A loop proline, with a helical leucine and histidine nearby, is the landmark of this site on a Bacillota protein, the spore protein YkvP/CgeB glycosyl transferase-like domain-containing protein.

Target sequence: MQVTVKLSSREGAAHISGILAGFTLLAKRGKLTLRVQDVRQGNPLAREALLETEIDGRTVVFDLMDGYFYNDPAAVLALFHRADVVFKRSFSEEKNRQFPGDIPAKLRPLGLNYYVTCPGSPLEAERSAKSRLKQWALSTRCYPQDFEARLTRVRKKPRILFLTRLWDPEEPAVQQYPDLQAEWRQVNADRIELLHRLQSAFPAQFTGGVSDNACARRLCPELIVPDKLTGKRAYLHRMQHTEICVASTGLHGSTGWKLAEYVAAGRAIVTEPLRYTLPGGFEEGKNYKTYTSPAECEEQLRQLLADPAAILAMAQHNAAYYQAWLRPEQQVRQALRQLETGEM

Starting 89-residue minibinder: MRIKRLTRLPDRGHPNRHHYALELEDGSWYYLSVLLDDDGDADFRVINQYGRSQRFRIRGVNARNADEVKDYIRRNHRDILDRYERGFQ

Predicted structure:
């Protein structure tokens, strides 16, 4: 199998990291031959989190955008028109119908995403030796094994984690868009209410807070996480030693990166409803519990805390899902299988 | 030629720029980006399914929102596409 990846993205490069890692790992295992073309200069797709590939003469696109927001819709539609297949992270059959021509018929759900890379990735090859040394020293490499963990026992008092961020509606870029400002204010209010509720309900078991930024200092300085939890290494260690992890929906209803990280670590999950299609049978009641309000989140957590066997079962299902569908080489392998069968 | 389907695409970025997919009965389609200005005129960017583009200004569109722009495109698509084609002559 001959694969060429066409690197067009400058601003979205982090979003495509997992797919590049998947191709790199498969190439290292002798499953494919990988070529890299740098096409970033003057590319109208430079602000998009898209990866165009050629796979045995077929044009295959990986779309890692946060939903259906495209910085250059014309360039994206032209790419999708000439593509044979598009694997889309944010996949909704309803929203796909808005694309013209035969584009909807080309779209396939890709699955969860997060920042994960590997040795020999095109993104790693572009880093300076100084930057690589710093990442090694800080244990911030974000390789698959850095996220991976398994839950083998549940504590008598299981731990709960919810770390998040706030979106500043006072930013100049958003002030011209009242609907977006209103969405950001509502997301912030819901997150603040949830954090306070969980701290009050589970004071001995709950760890949570928000990243330090101007918005957090203005709205909820008491919820800003301590410095000892702000590093990637510290976060991963805490998350990998926490039975139940809480996720919230990203902007535009997107599935956040933390959900993927929780799955990679084999945690039990309580999350807002998933708005996009995931492959491989990632299901409510099996892989996660759903909440639509802070009060419902507390109720779901009380039910899980009362049932350690359910916590362990959910964590085991998530560990299995990671190995079959989310591990970078496996996510790419699943996409390649769909190309060969012509099935979704 | 007659319209098969005219679809409003999600807005993004500029509050006065609206986006559409225009499909014709022969299966061809175009992406339209329409920037409204304060005097009732509009700047059109029209791109076919192969990425060939033209930009032109149309005076007197007099649309105030995305729905009124959509109605204008429905009524005037022949003129819009004629301007697009003539831009390559």
């Amino acid at each position: 199998m001959q694969v060429t990846v066409k690197l067009s993205s400058r601003e979205g490069a982090a979003h495509i990291s997992g797919i590049l890692a998947g191709f790199t790992l498969l190439a290292k295992r002798g499953k494919l031959t990988l070529r890299v073309q740098d096409v970033r200069q003057g590319n109208p797709l430079a602000r998009e989190a898209l990866l165009e590939t050629e796979i045995d003469g077929r044009t295959v696109v990986f779309d890692l955008m946060d939903g259906y927001f495209y910085n250059d819709p014309a360039a994206v539609l032209a790419l999708f028109h000439r593509a044979d297949v598009v694997f889309k992270r944010s996949f909704s059959e309803e929203k796909n119908r808005q694309f013209p021509g035969d584009i909807p018929a080309k779209l396939r759900p890709l699955g969860l995403n997060y920042y994960v890379t590997c040795p020999g990735s095109p993104l790693e090859a572009e880093r300076s030796a100084k930057s690589r040394l710093k990442q090694w020293a800080l244990s911030t490499r974000c390789y698959p094994q850095d996220f991976e963990a398994r839950l083998t026992r549940v504590r008598k008092k299981p731990r709960i984690l919810f770390l998040t961020r706030l979106w500043d509606p006072e930013e100049p870029a958003v002030q011209q868009y009242p609907d977006l400002q209103a969405e950001w204010r509502q997301v912030n209010a819901d997150r603040i209410e949830l954090l306070h509720r969980l701290q009050s309900a589970f004071p001995a078991q709950f760890t949570g807070g928000v990243s330090d930024n101007a918005c957090a200092r203005r709205l909820c300085p008491e919820l800003i996480v301590p410095d000892k939890l702000t590093g990637k290494r510290a976060y991963l260690h805490r998350m990998q030693h926490t039975e139940i992890c809480v996720a919230s929906t990203g902007l535009h209803g997107s599935t956040g990166w933390k959900l993927a990280e929780y799955v990679a670590a084999g945690r039990a999950i309580v999350t807002e409803p998933l708005r996009y299609t995931l492959p491989g049978g990632f299901e409510e009641g099996k892989n996660y519990k759903t909440y639509t309000s802070p009060a419902e989140c507390e109720e779901q957590l009380r039910q899980l805390l009362a049932d350690p066997a359910a916590i362990l079962a959910m964590a085991q299902h998530n560990a299995a899902y990671y190995q079959a569908w989310l591990r970078p080489e496996q996510q790419v392998r699943q996409a390649l299988r769909q190309l060969e069968t012509g099935e979704m | 030629m007659r319209i098969k389907r005219l679809t409003r695409l999600p807005d993004r970025g500029h509050p006065n720029r609206h986006h559409y997919a225009l499909e014709l009965e022969d299966g061809s389609w175009y992406y339209l980006s329409v920037l409204l200005d304060d005097d009732g005129d509009a700047d059109f960017r029209v791109i076919n399914q192969y990425g060939r583009s033209q930009r032109f200004r149309i005076r007197g569109v007099n649309a105030r929102n995305a729905d009124e722009v959509k109605d204008y495109i429905r009524r005037n698509h022949r003129d819009i596409l004629d301007r697009y084609e003539r831009g390559f002559q």

None of these binders has been made or assayed, so structures and outcomes alike are predictions. Each design is built on the best so far, the incumbent, and compared with it. Residues named here up to position 50 are the binder's, and all higher ones are the target's.

## Design 1: position 47

Threonine goes in place of Ile47, which rests against target Ala74 from the binder's fourth strand. The mutation is predicted to be strongly beneficial, and this design becomes the incumbent. Thr47 still meets Ala74, while binder Arg12 stops leaning on target Tyr70. A smaller, more polar side chain may suit this spot, though the contacts don't explain so large a gain.

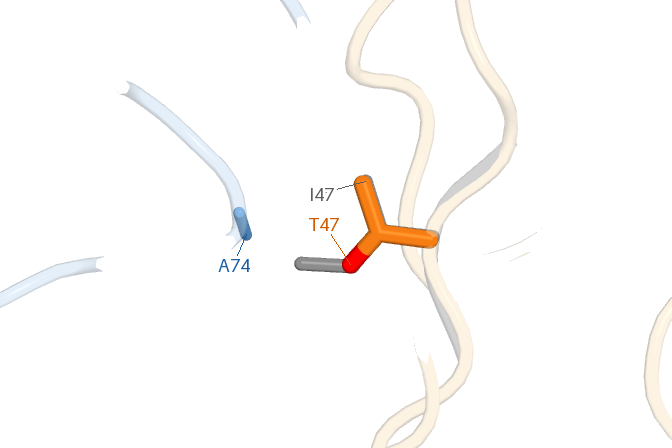
Threonine (orange) in place of Ile47 (gray), with target Ala74 (blue). Only one of the repeated predictions is pictured each time, with dashes for its possible hydrogen bonds; the text counts only contacts that most of the models share.

## Design 2: positions 23 and 29

This design has tryptophan in place of Glu23 and serine in place of Trp29. On the second strand, Glu23 touches Pro100 and hydrogen-bonds to the Gly101 backbone. On the third, Trp29 nestles among Leu77, His81, Pro100 and Ile103. The pair is predicted to be strongly deleterious. No reliable pose emerges, plausibly because serine cannot cover that largely hydrophobic patch, although either mutation could be responsible.

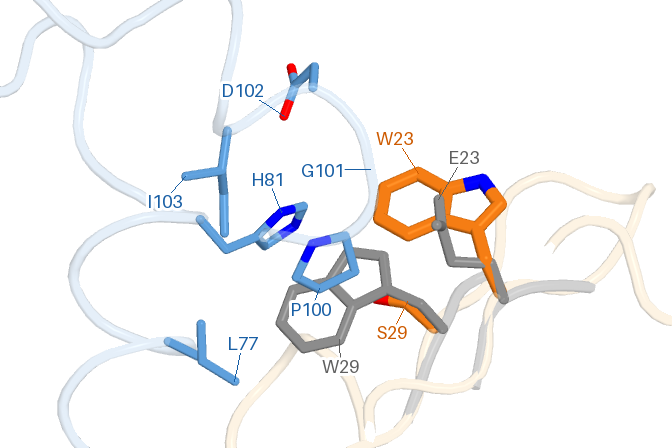
Serine in place of Trp29 and tryptophan in place of Glu23, overlaid on the earlier pose near target Leu77, His81 and Pro100.

## Design 3: position 49

Histidine goes in place of Gln49, a loop residue that lies against target His81 and hydrogen-bonds to it. The predicted effect is strongly deleterious. His49 keeps the contact without the bond, and its rigid ring may fit poorly beside the target's own.

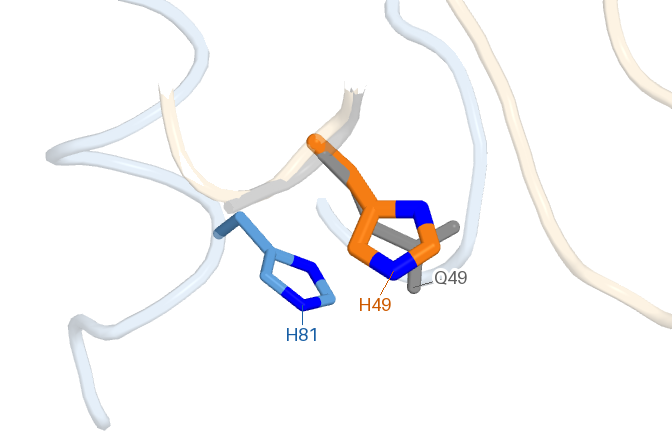
Histidine in place of Gln49, beside target His81.

## Design 4: positions 12 and 49

Phenylalanine in place of Arg12, a loop residue touching target Phe69, comes with alanine in place of Gln49, the partner of His81. Together they are predicted to be strongly deleterious. The binder cannot be placed with confidence, so no contacts show which mutation is at fault.

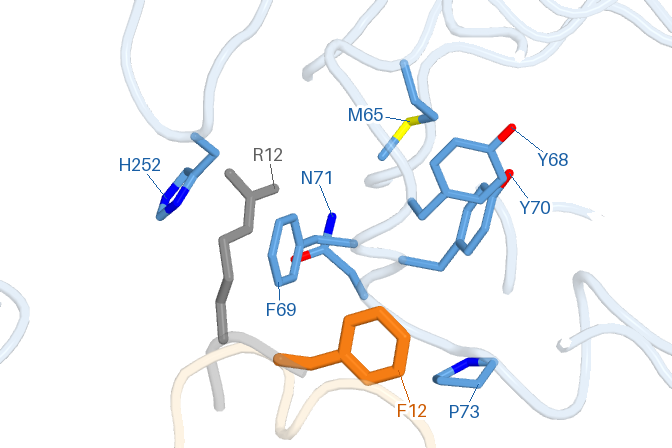
Phenylalanine in place of Arg12, overlaid on the earlier pose near target Phe69, Tyr70 and Pro73.

## Design 5: positions 13 and 49

Serine goes in place of loop residue Gly13, whose backbone hydrogen-bonds to target Tyr177, and tyrosine in place of Gln49, next to His81. A large deleterious effect is predicted. Ser13 preserves the backbone bond, but Tyr49 touches His81 without bonding, and binder Tyr50 loses its contact there. As with histidine, a ring at 49 may crowd this corner, though serine could contribute.

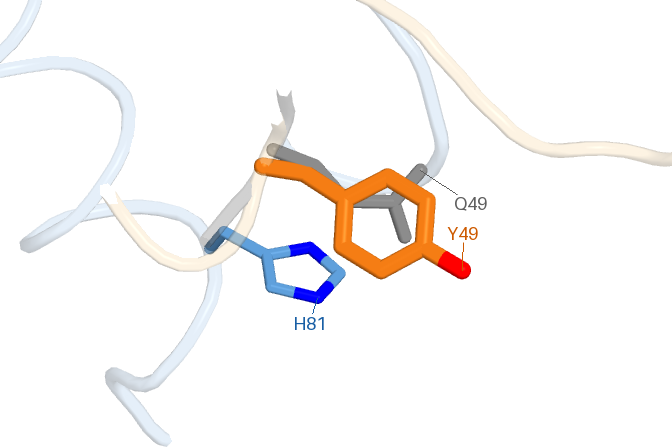
Tyrosine in place of Gln49, beside target His81.

## Design 6: positions 21 and 29

Here leucine in place of Ala21, on the second strand, accompanies valine in place of Trp29. Both original residues touch target Pro100. The combination is predicted to be strongly deleterious and yields no dependable pose. Leucine may be too bulky beside the proline, valine too small to replace an indole, or both.

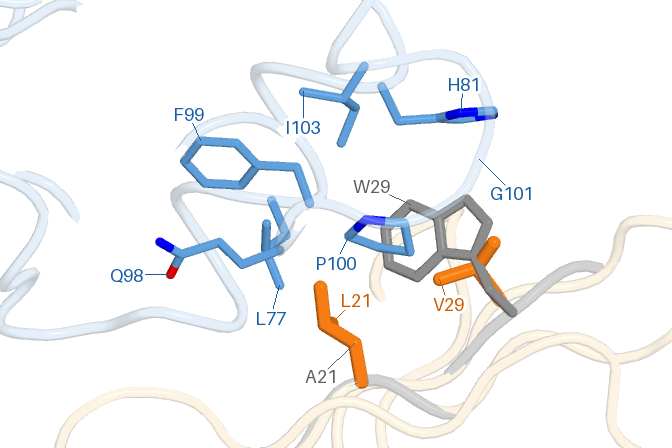
Valine in place of Trp29 and leucine in place of Ala21, overlaid on the earlier pose near target Leu77, Pro100 and Ile103.

## Design 7: position 50

Serine goes in place of Tyr50, a loop residue leaning on target His81. This is predicted to be neutral, and the incumbent stays. Ser50 only grazes Ala78, which suggests that the tyrosine's contact with His81 adds little.

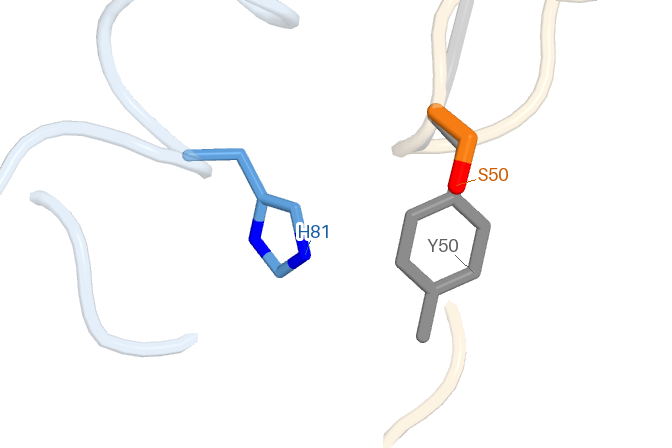
Serine in place of Tyr50, with target His81.

## Design 8: position 29

The sole mutation is glutamine in place of Trp29, the residue spanning target Leu77, His81, Pro100 and Ile103. It is predicted to be strongly deleterious, with no trustworthy pose. This isolates position 29: a flexible polar amide probably cannot supply the broad nonpolar face that the patch takes from tryptophan.

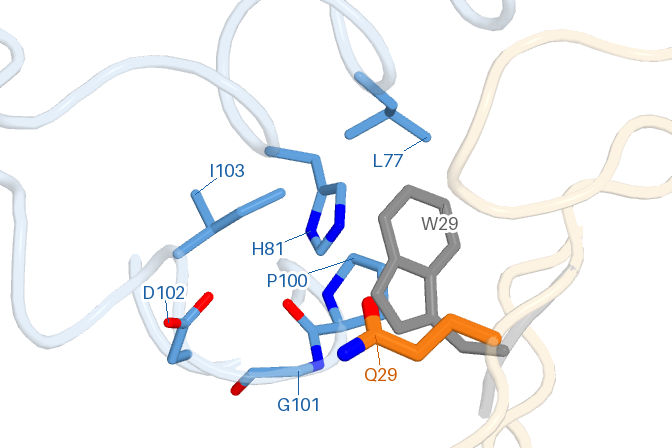
Glutamine in place of Trp29, overlaid on the earlier pose near target Leu77, His81, Pro100 and Ile103.

## Design 9: positions 19 and 50

Glutamate goes in place of His19, which brushes target Pro73 from the second strand, and aspartate in place of Tyr50, against His81. The prediction is neutral, so neither is kept. Glu19 still skims Pro73, Asp50 only just reaches Ala78 and His81, and binder Leu9 leaves Gln98. Both positions seem peripheral enough to accept a negative charge.

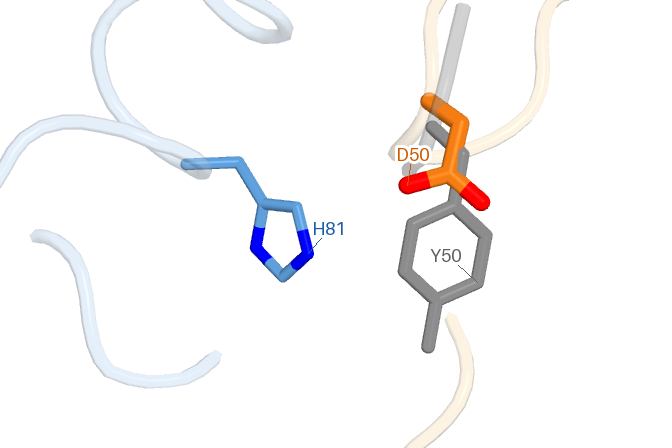
Aspartate in place of Tyr50, with target His81.

## Design 10: positions 23 and 29

Glutamine in place of Glu23 and arginine in place of Trp29 alter two residues that meet target Pro100. The result is predicted to be strongly deleterious, and the binder's placement becomes uncertain. Losing tryptophan could be enough, as in design 8, and a charged side chain is an unlikely match for Leu77 and Ile103.

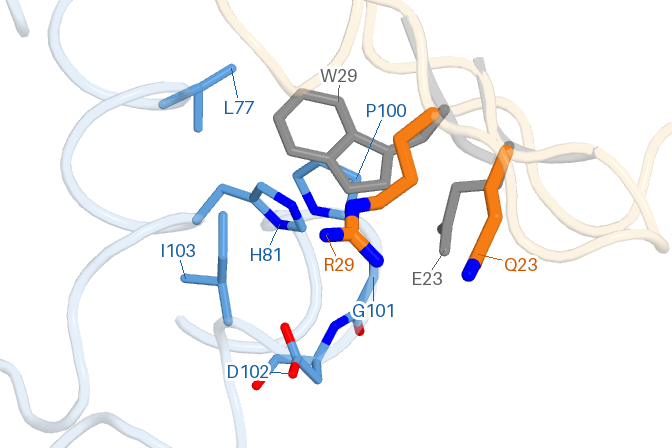
Arginine in place of Trp29 and glutamine in place of Glu23, overlaid on the earlier pose near target Leu77, Pro100 and Gly101.

## Design 11: positions 12 and 19

Tyrosine goes in place of Arg12, which touches target Phe69, and phenylalanine in place of His19, at the edge of Pro73. These are predicted to be deleterious, though less severely than the earlier setbacks. The pose shifts, with both rings on Pro73 and Tyr12 also on Leu77. Binder Leu9 and His14 gain contacts, but Arg5 loses its hydrogen bonds to the Arg97 and Phe99 backbones, and Thr7 leaves Gln98. The new packing apparently fails to repay the first strand's losses.

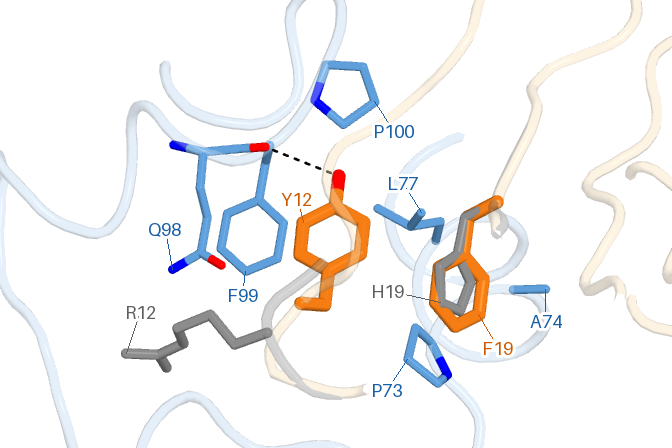
Tyrosine in place of Arg12 and phenylalanine in place of His19, with the old binder overlaid on the new pose near target Pro73 and Leu77.

## Design 12: positions 5 and 31

Glutamate goes in place of Arg5, which bonds to the target backbone at Arg97 and Phe99, and alanine in place of Tyr31, which covers Pro73, Ala74 and Leu77 from the third strand. The predicted effect is strongly deleterious, with no convincing pose. Either could be the cause: glutamate cannot donate arginine's hydrogen bonds, and alanine offers the helix little surface.

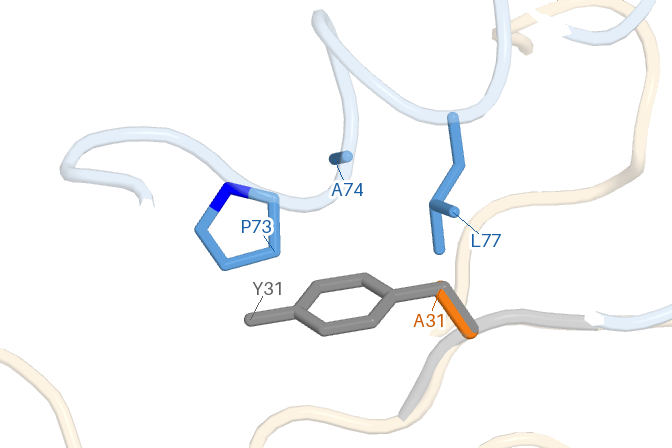
Alanine in place of Tyr31, overlaid on the earlier pose near target Pro73, Ala74 and Leu77.

## Design 13: position 31

Glutamine in place of Tyr31 changes only the residue facing target Pro73, Ala74 and Leu77. It is predicted to be strongly deleterious. No reliable pose is found, probably because these three nonpolar residues need a hydrophobic partner.

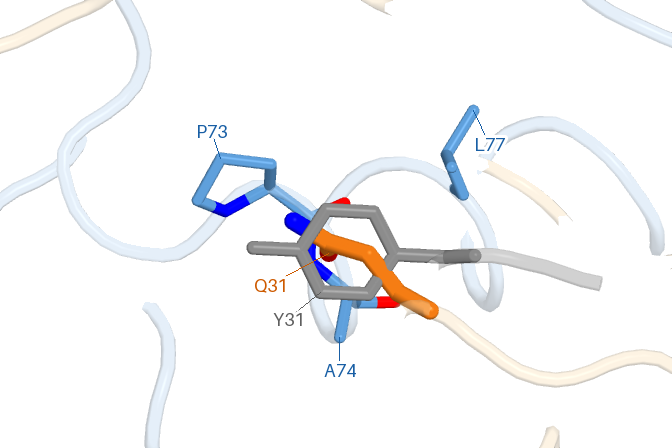
Glutamine in place of Tyr31, with target Pro73, Ala74 and Leu77.

## Design 14: positions 12 and 23

Leucine goes in place of both Arg12, next to target Phe69, and Glu23, which engages Pro100 and Gly101. The pair is predicted to be strongly deleterious. In a shifted pose, Leu12 touches Tyr70 and Pro73 and bonds backbone to backbone with Tyr70, while Leu23 finds no lasting partner. Binder Leu9 and Pro10 pick up contacts, but Arg5 loses both backbone bonds. Giving up polar anchors around Pro100 is the likely cost.

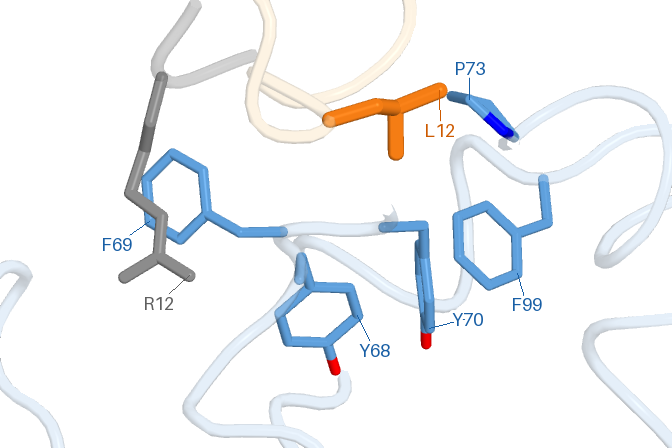
Leucine in place of Arg12, with the old binder overlaid on the new pose near target Phe69, Tyr70 and Pro73.

## Design 15: positions 8 and 49

Glutamine goes in place of Arg8, a first-strand residue with no consistent target contact, and alanine in place of Gln49, which hydrogen-bonds to His81. The pair is predicted to be beneficial, and both join Thr47 in the incumbent. Gln8 also lacks a steady partner, while Ala49 touches His81 without the bond, which therefore seems dispensable. The contacts don't say which mutation helps, but the result casts suspicion on Phe12 in design 4.

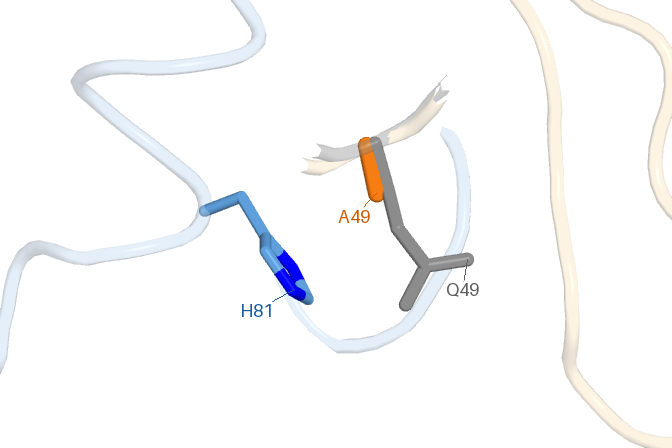
Alanine in place of Gln49, beside target His81.

## Design 16: positions 15 and 31

Isoleucine goes in place of Pro15, a loop residue resting on target Tyr177, and valine in place of Tyr31, over Pro73, Ala74 and Leu77. This is predicted to be beneficial, and both mutations are kept. Val31 retains all three contacts, suggesting that nonpolar character matters more there than a ring. Ile15 touches Gln176 and Pro178 and bonds backbone to backbone with Gln176, perhaps using the amide hydrogen that proline lacks. Binder Pro10, Arg12 and His14 gain contacts with Tyr68, Tyr177 and Gln176 respectively, while Leu9 leaves Gln98. Neither mutation can be credited alone.

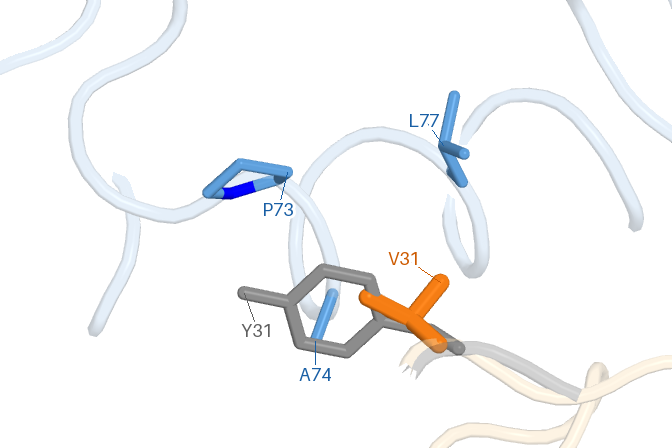
Valine in place of Tyr31, with target Pro73, Ala74 and Leu77.

## What the target wants

Design 16 is the best overall, predicted to be far better than the start, and carries Gln8, Ile15, Val31, Thr47 and Ala49.

Its sequence: MRIKRLTQLPDRGHINRHHYALELEDGSWYVLSVLLDDDGDADFRVTNAYGRSQRFRIRGVNARNADEVKDYIRRNHRDILDRYERGFQ

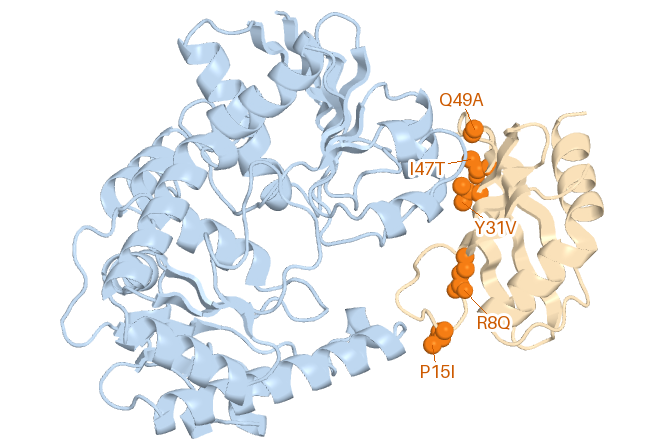
The whole final complex, with the target pale blue, the binder pale orange and side chains that differ from the start as orange spheres.

The predictions favor a hydrophobic center, with tryptophan at binder position 29 against target Leu77, His81, Pro100 and Ile103, and valine or tyrosine at 31 over the Pro73 helix. Around it, they favor Arg5 and Glu23 bonding to the target backbone near Pro100, threonine at 47 beside Ala74, and alanine or glutamine at 49. The best model also sets Arg12, His14 and Ile15 against the target stretch from Gln176 to Leu180, and pairs binder Arg45 with Asp72 in a salt bridge.

Position 50 appears tolerant. The predictions argue against replacing Trp29, putting a polar amide at 31 or placing a ring at 49. They also favor keeping Arg12, although it is only ever changed alongside another residue.